Side-chain swaps in a nanobody against a Geoglobus MoaD family protein

The binding site on the target, a MoaD family protein from Geoglobus, mixed oily side chains with polar and charged ones across strands and loops. The chemical problem was to displace water from this varied surface while making up for the interactions that the water had supplied. All structures and binding effects described here were computed, and none was measured.

Target sequence: MVVIELFATLRERYGKRAEVDARTLEEAVRKACEVFGEEFYREVYEEDGTLRDDRIILINGRNVKDMEKIPELREGDRIAIFPPIAGG

Starting nanobody sequence: QVKLEESGGGLVQAGRSLRLSCAASEHTESLYLMGWFRQAPGKERESVAVILLLDGSTSYADSVKGRFTISRDNAKKTLYLQMNSLKPEDTAVYYCAAITKRRLSSWSWGQGTQVTVSS

The predicted pose of the binder on its target:
Amino acid sequence: MVVIELFATLRERYGKRAEVDARTLEEAVRKACEVFGEEFYREVYEEDGTLRDDRIILINGRNVKDMEKIPELREGDRIAIFPPIAGG
Amino acid sequence: QVKLEESGGGLVQAGRSLRLSCAASEHTESLYLMGWFRQAPGKERESVAVILLLDGSTSYADSVKGRFTISRDNAKKTLYLQMNSLKPEDTAVYYCAAITKRRLSSWSWGQGTQVTVSS
């Protein structure tokens, strides 16, 4: 199982955390929508399926934007998602 | 770019404690997220702890949970890492890092401070 943790305004709007069985970041986010609500998906992904570039997303503390390829998720992985900076 | 300078590293016996400090200067008013990372010889740099400056909420690597505490001072210009119950596997160069409120997602890094834990 992987854990998705939300912070600040995301936590207030959607909830603190979700635990899901997923092998990819996108699968984890989609399954987390069952906990947080369907609107949560667009906090992370654009309509074309690419990651939004104004979110900070950490997998076990490592920023996904610093990864050449996002690795398969493993049991106990932690995904931290932070809100956009300027409310934009 | 924000300037970050770590201090407080050193040689310490297992089971002991150290407190790392990171002085942030230049453009500090724009800080959004700060953190401590570490890199052991032959390994990738890994996150240890992060703190969101907006509300002080934190996230920790599982390997340090319950032993390490990230915090900042009242003036919000110094980041700390309190490292308790140190183990030999905590041996690494520790880096302070920050992300500013700009839309860039890159970490800005300090130069690092060595922590060596002997058994």
């Amino acid at each position: 199982m992987v854990v998705i943790e939300l912070f600040a305004t995301l936590r207030e709007r959607y909830g603190k955390r979700a635990e899901v069985d997923a092998r990819t970041l996108e699968e984890a986010v989609r399954k987390a929508c069952e906990v947080f609500g369907e609107e949560f998906y667009r906090e992370v992904y654009e309509e074309d399926g690419t990651l939004r570039d104004d979110r900070i997303i950490l997998i076990n503390g490592r920023n996904v934007k610093d990864m050449e390829k996002i690795p398969e998720l493993r049991e106990g992985d932690r995904i931290a998602i932070f809100p956009p900076i300027a409310g934009g | 770019q924000v300037k970050l300078e770590e201090s407080g590293g050193g040689l310490v016996q297992a089971g002991r404690s150290l407190r790392l400090s990171c002085a942030a200067s230049e453009h500090t008013e724009s800080l959004y997220l700060m953190g401590w990372f570490r890199q052991a010889p032959g390994k990738e740099r890994e996150s240890v702890a992060v703190i969101l400056l907006l509300d002080g909420s934190t996230s920790y690597a599982d390997s340090v949970k319950g032993r390490f505490t990230i915090s900042r001072d009242n003036a919000k210009k110094t980041l700390y890492l309190q490292m308790n119950s140190l183990k030999p596997e905590d041996t690494a160069v520790y880096y302070c890092a920050a992300i500013t409120k700009r839309r860039l997602s890159s970490w800005s890094w300090g130069q690092g401070t060595q922590v060596t834990v002997s058994s």

Residues were numbered sequentially along each chain, without an antibody numbering scheme. Each variant was built from the best design so far, called the incumbent, and compared with it.

The first variant combined L52->R in the binder's CDR2 loop with R103->W and S105->P in CDR3. The starting design had no reliable placement on the target, so the old residues had no assignable partners. The predicted verdict was reduced binding. The variant could not be placed either, and no single swap could be blamed.

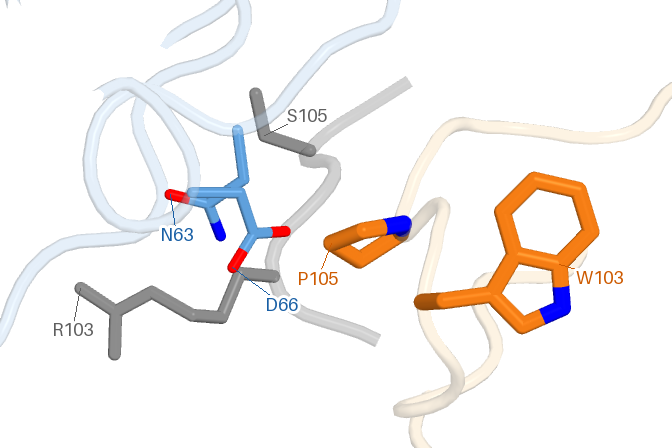
S105->P and R103->W are shown near target N63 and D66, with the old binder laid onto the new pose, old side chains gray, new ones orange and target residues blue. In every panel, a dashed line is a polar contact in that particular model; the text follows the consensus of the predictions, so the two can differ.

Y32->H replaced a CDR1 tyrosine whose partners were likewise unknown. Predicted affinity stayed at about the incumbent's level. The binding geometry remained uncertain with the smaller ring, and tyrosine was retained.

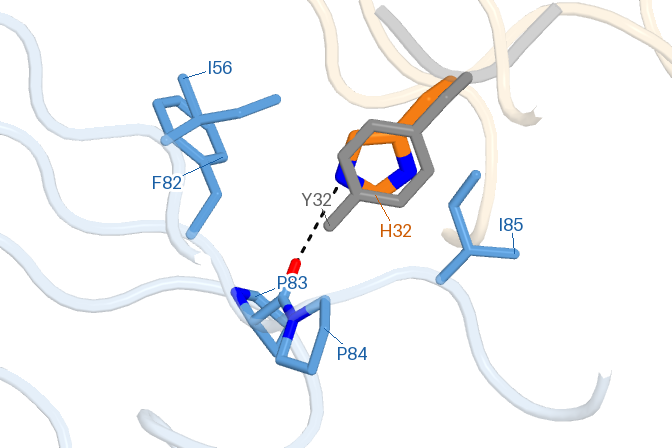
Y32->H is shown with target I56, F82, P83, P84 and I85.

S57->F put a large aromatic group in place of a CDR2 serine with no defined contacts. The swap weakened predicted binding. There was still no dependable model of the complex to explain the loss, and the starting design stayed.

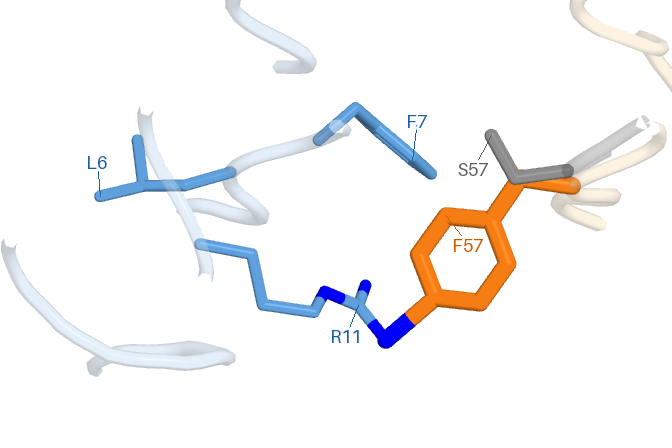
S57->F is shown with target L6, F7 and R11.

S59->Q lengthened another CDR2 serine without known partners. With it in place, modelled binding was far stronger than for the incumbent. The binder now took up a defined position, in which Q59 hydrogen-bonded to target E5 and lay against target R78. Glutamine probably reached polar partners that were too distant for serine. This variant became the incumbent.

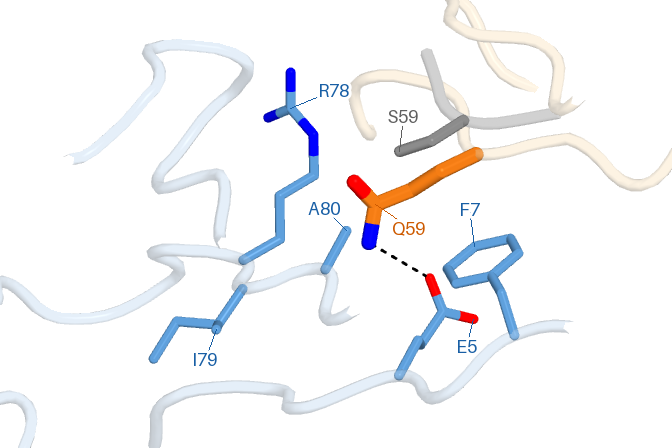
S59->Q is shown with target E5, F7, R78, I79 and A80.

S57->G removed a CDR2 side chain that rested against target F7. The resulting binder was predicted to bind better, and the swap was kept. Glycine only grazed F7, so the gain came with less contact. Removing the side chain may have relieved crowding beside the ring or allowed a more comfortable backbone turn.

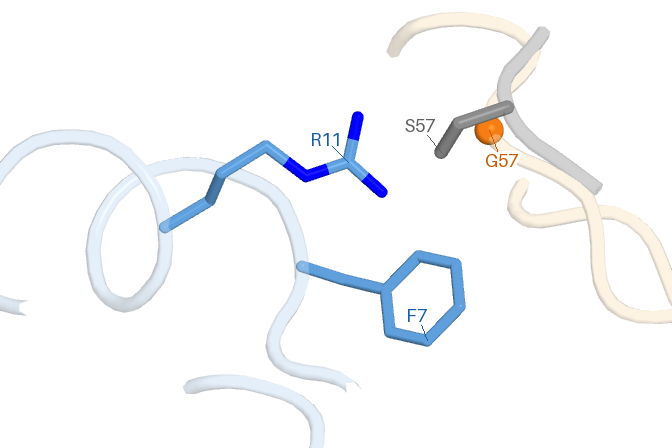
S57->G is shown with target F7 and R11.

I99->M changed a CDR3 residue that leaned on target I56. The modelled interface was about as good as the incumbent's. Methionine lay against target N63 instead, and the backbone of binder L104 gained a hydrogen bond to that residue. However, binder S106 lost its bond to target D66, and binder W107 left target L58. These changes may have cancelled, and the swap was not adopted.

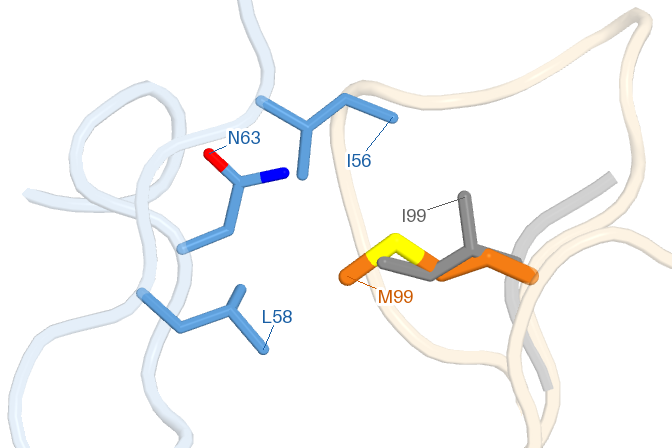
I99->M is shown with target I56, L58 and N63.

L52->I rearranged a CDR2 side chain that touched target F82. The computed result was greatly reduced binding, and leucine stayed. The binder no longer had a reliable placement. Isoleucine is as large as leucine but branches nearer the backbone, which suggested that shape mattered here beyond oiliness.

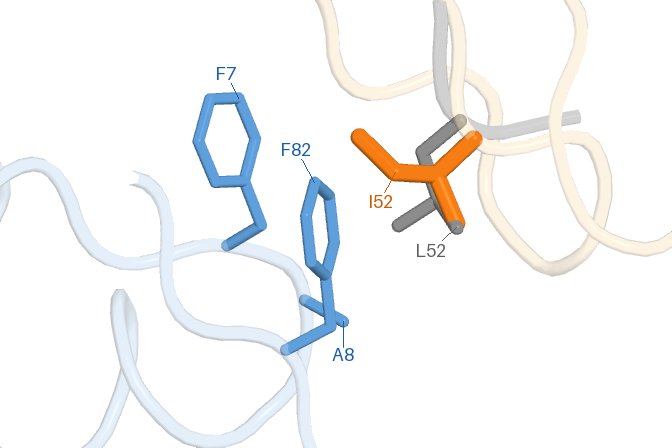
L52->I is shown with target F7, A8 and F82.

T58->V exchanged a hydroxyl for a methyl group on a CDR2 residue that only brushed target F7. Predicted affinity remained near that of the incumbent. Valine touched F7 just as lightly, although binder S105 gained contact with target K65. Position 58 seemed peripheral to the interface, and threonine was retained.

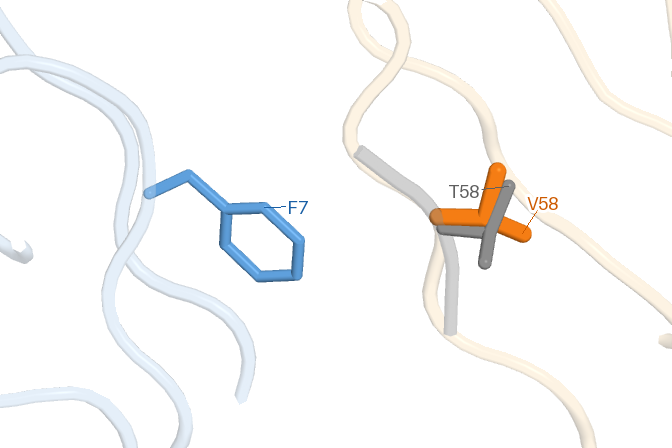
T58->V is shown with target F7.

L52->F enlarged the CDR2 leucine that sat against target F82. The swap weakened modelled binding and was discarded. The ring reached target F7, A8, F82 and P83, while new hydrogen bonds joined binder D55 to the target A8 backbone and the binder L104 backbone to target N63. Binder S106 lost its bond to target D66. The extra bulk may have shifted the binder at a cost that broader contact did not repay.

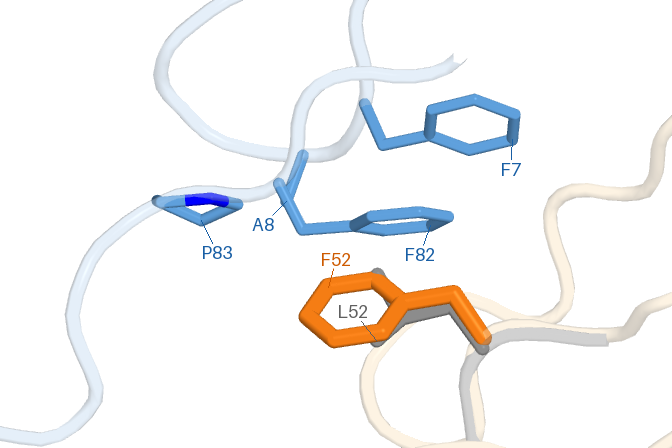
L52->F is shown with target F7, A8, F82 and P83.

The next variant combined T28->S in CDR1 with I99->M and S105->K in CDR3. T28 had no consistent partner, I99 touched target I56, and the S105 backbone hydrogen-bonded to target N63. This binder was expected to bind better, and all three swaps were carried forward. S28 still had no consistent partner, and M99 met target N63. K105 kept the backbone bond and lay along target K65 and D66. The binder L104 backbone also bonded to target N63, while binder Y32 and L33 left target I56 and binder W107 left target L58. Lysine's reach and positive charge near the acidic D66 offered a plausible explanation, since I99->M alone had been neutral, but its effect was not isolated.

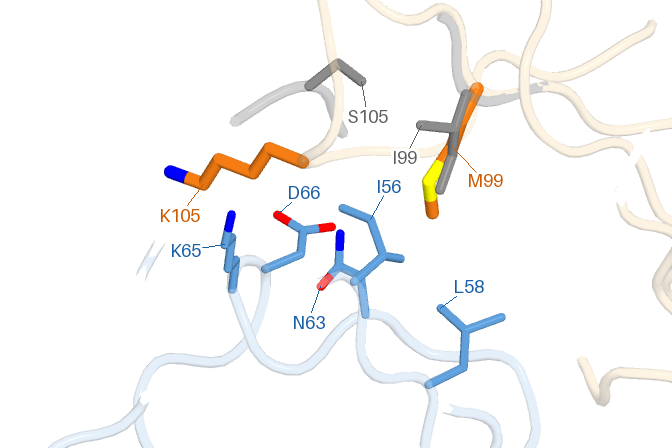
S105->K and I99->M are shown with target I56, L58, N63, K65 and D66.

L104->F altered a CDR3 leucine that contacted target I56 and I85 and bonded through its backbone to target N63. Predicted binding was about the same as for the incumbent. Phenylalanine preserved those interactions. Binder Y32, L33 and M99 gained contact with target I56, while Y32 left target F82. This patch apparently accepted either hydrophobic side chain, and leucine stayed.

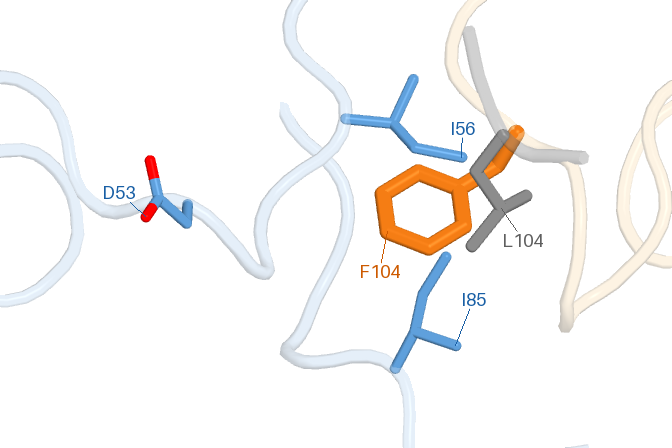
L104->F is shown with target D53, I56 and I85.

G57->A added a methyl group to the CDR2 glycine that skimmed target F7. The modelled interface was worse than the incumbent's, so glycine was kept. Alanine pressed against F7, and binder Y32 gained target I56 but lost both target F82 and its hydrogen bond to the target P83 backbone. Together with the serine and phenylalanine results, this suggested that position 57 had little room for a side chain or needed glycine's backbone freedom.

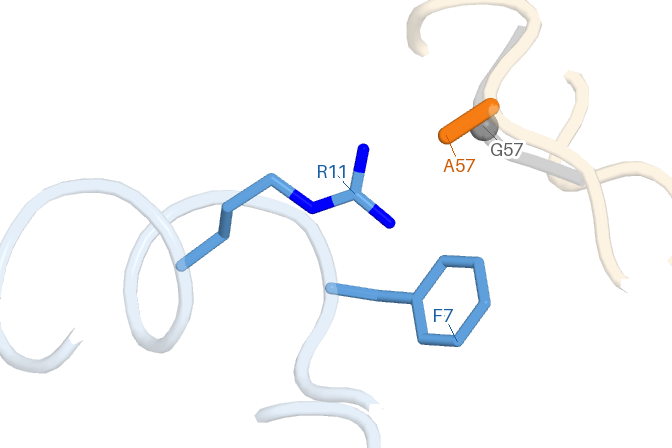
G57->A is shown with target F7 and R11.

S106->N replaced a CDR3 serine that hydrogen-bonded to target D66. The predicted verdict was reduced binding, and serine remained. Asparagine still bonded to D66, but binder K105 lost contact with that residue, and binder Y32 traded target F82 for target I56. The larger group perhaps kept the bond only by displacing its neighbours.

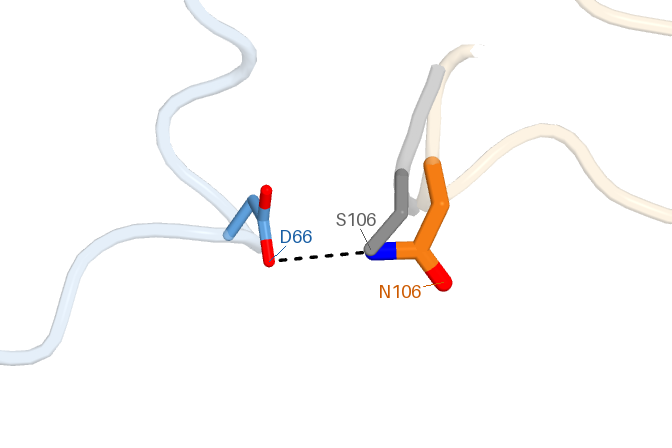
S106->N is shown with target D66.

Q59->L changed the CDR2 glutamine that lay against target R78 and hydrogen-bonded to target E5 and the target I79 backbone. Relative to the incumbent, it sharply lowered predicted affinity and was dropped. Leucine touched target E5 and F7, but its side chain could form no hydrogen bonds. Binder framework residue S47 also lost its bonds to target R78, as did binder S106 to target D66. The amide probably anchored a wider polar network that neither serine nor leucine could support.

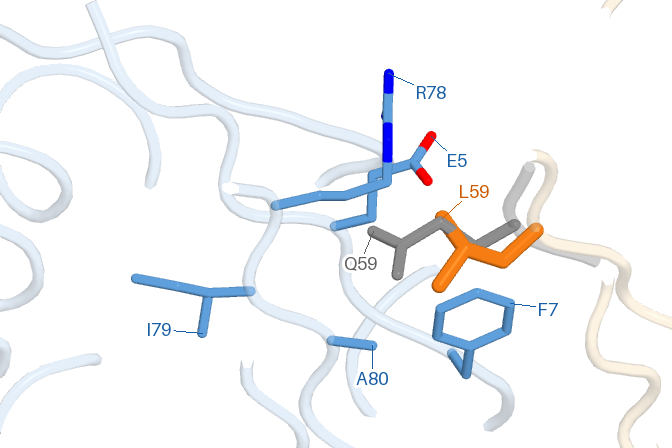
Q59->L is shown with target E5, F7, R78, I79 and A80.

L33->F in CDR1, G57->L in CDR2 and S106->D in CDR3 were made together. L33 had rested on target F82, G57 had grazed target F7, and S106 had bonded to target D66. The combination greatly weakened predicted binding and was not kept. No dependable placement remained. Crowding at positions 33 and 57 and repulsion between binder D106 and target D66 were all plausible, but could not be separated.

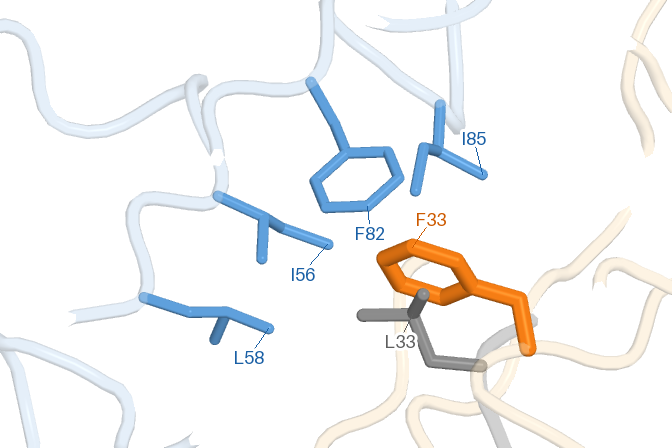
L33->F is shown with target I56, L58, F82 and I85.

D55->F replaced a CDR2 aspartate that hydrogen-bonded to the backbone of target A8. With this swap, computed binding was far weaker than for the incumbent. Phenylalanine touched A8 without the bond, and binder S47 lost a hydrogen bond to target R78. Binder Y32 and L33 met target I56, and Y32 left target F82. Nonpolar contact was apparently a poor substitute for a directional bond, and aspartate stayed.

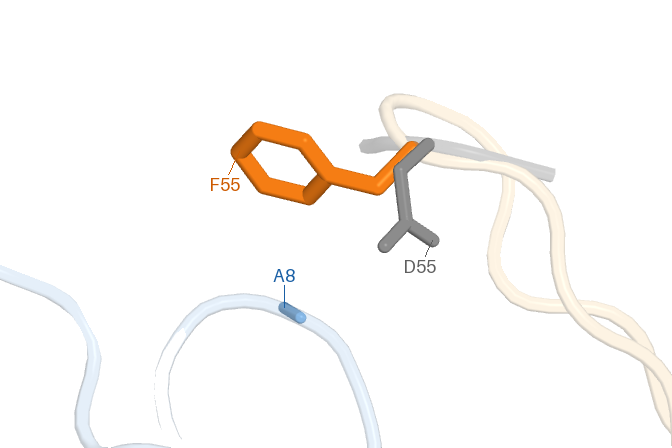
D55->F is shown with target A8.

The best design overall carried T28->S, S57->G, S59->Q, I99->M and S105->K. It was predicted to bind far better than the starting nanobody, through a confidently modelled interface.

Final sequence: QVKLEESGGGLVQAGRSLRLSCAASEHSESLYLMGWFRQAPGKERESVAVILLLDGGTQYADSVKGRFTISRDNAKKTLYLQMNSLKPEDTAVYYCAAMTKRRLKSWSWGQGTQVTVSS

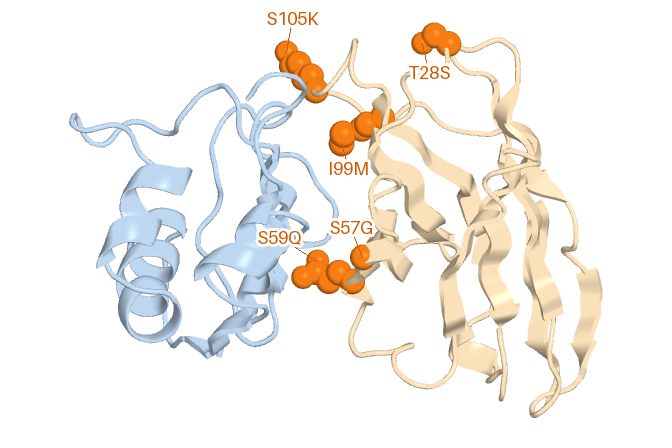
The whole final complex is shown with the target pale blue, the binder pale orange and the side chains that differ from the start as orange spheres.

The predictions favored a binder with polar anchors around closely fitted hydrophobic contacts. The clearest anchor was Q59, whose amide reached target E5 and the target I79 backbone, while binder S47 bonded to target R78. Aspartate was favored at binder position 55 for the target A8 backbone, and a small serine at 106 for target D66. Beside target F7 and F82, the preferred binder residues were leucine at 52 and glycine at 57, with Y32 and L33 also covering F82. In CDR3, either leucine or phenylalanine at 104 suited target I56 and I85, while M99 and K105, near target N63, were favored only as part of a combination. The changes to avoid, by these predictions, were early branching or extra bulk at 52, a side chain at 57, a larger group at 106, and oily replacements for the hydrogen-bonding residues at 55 and 59.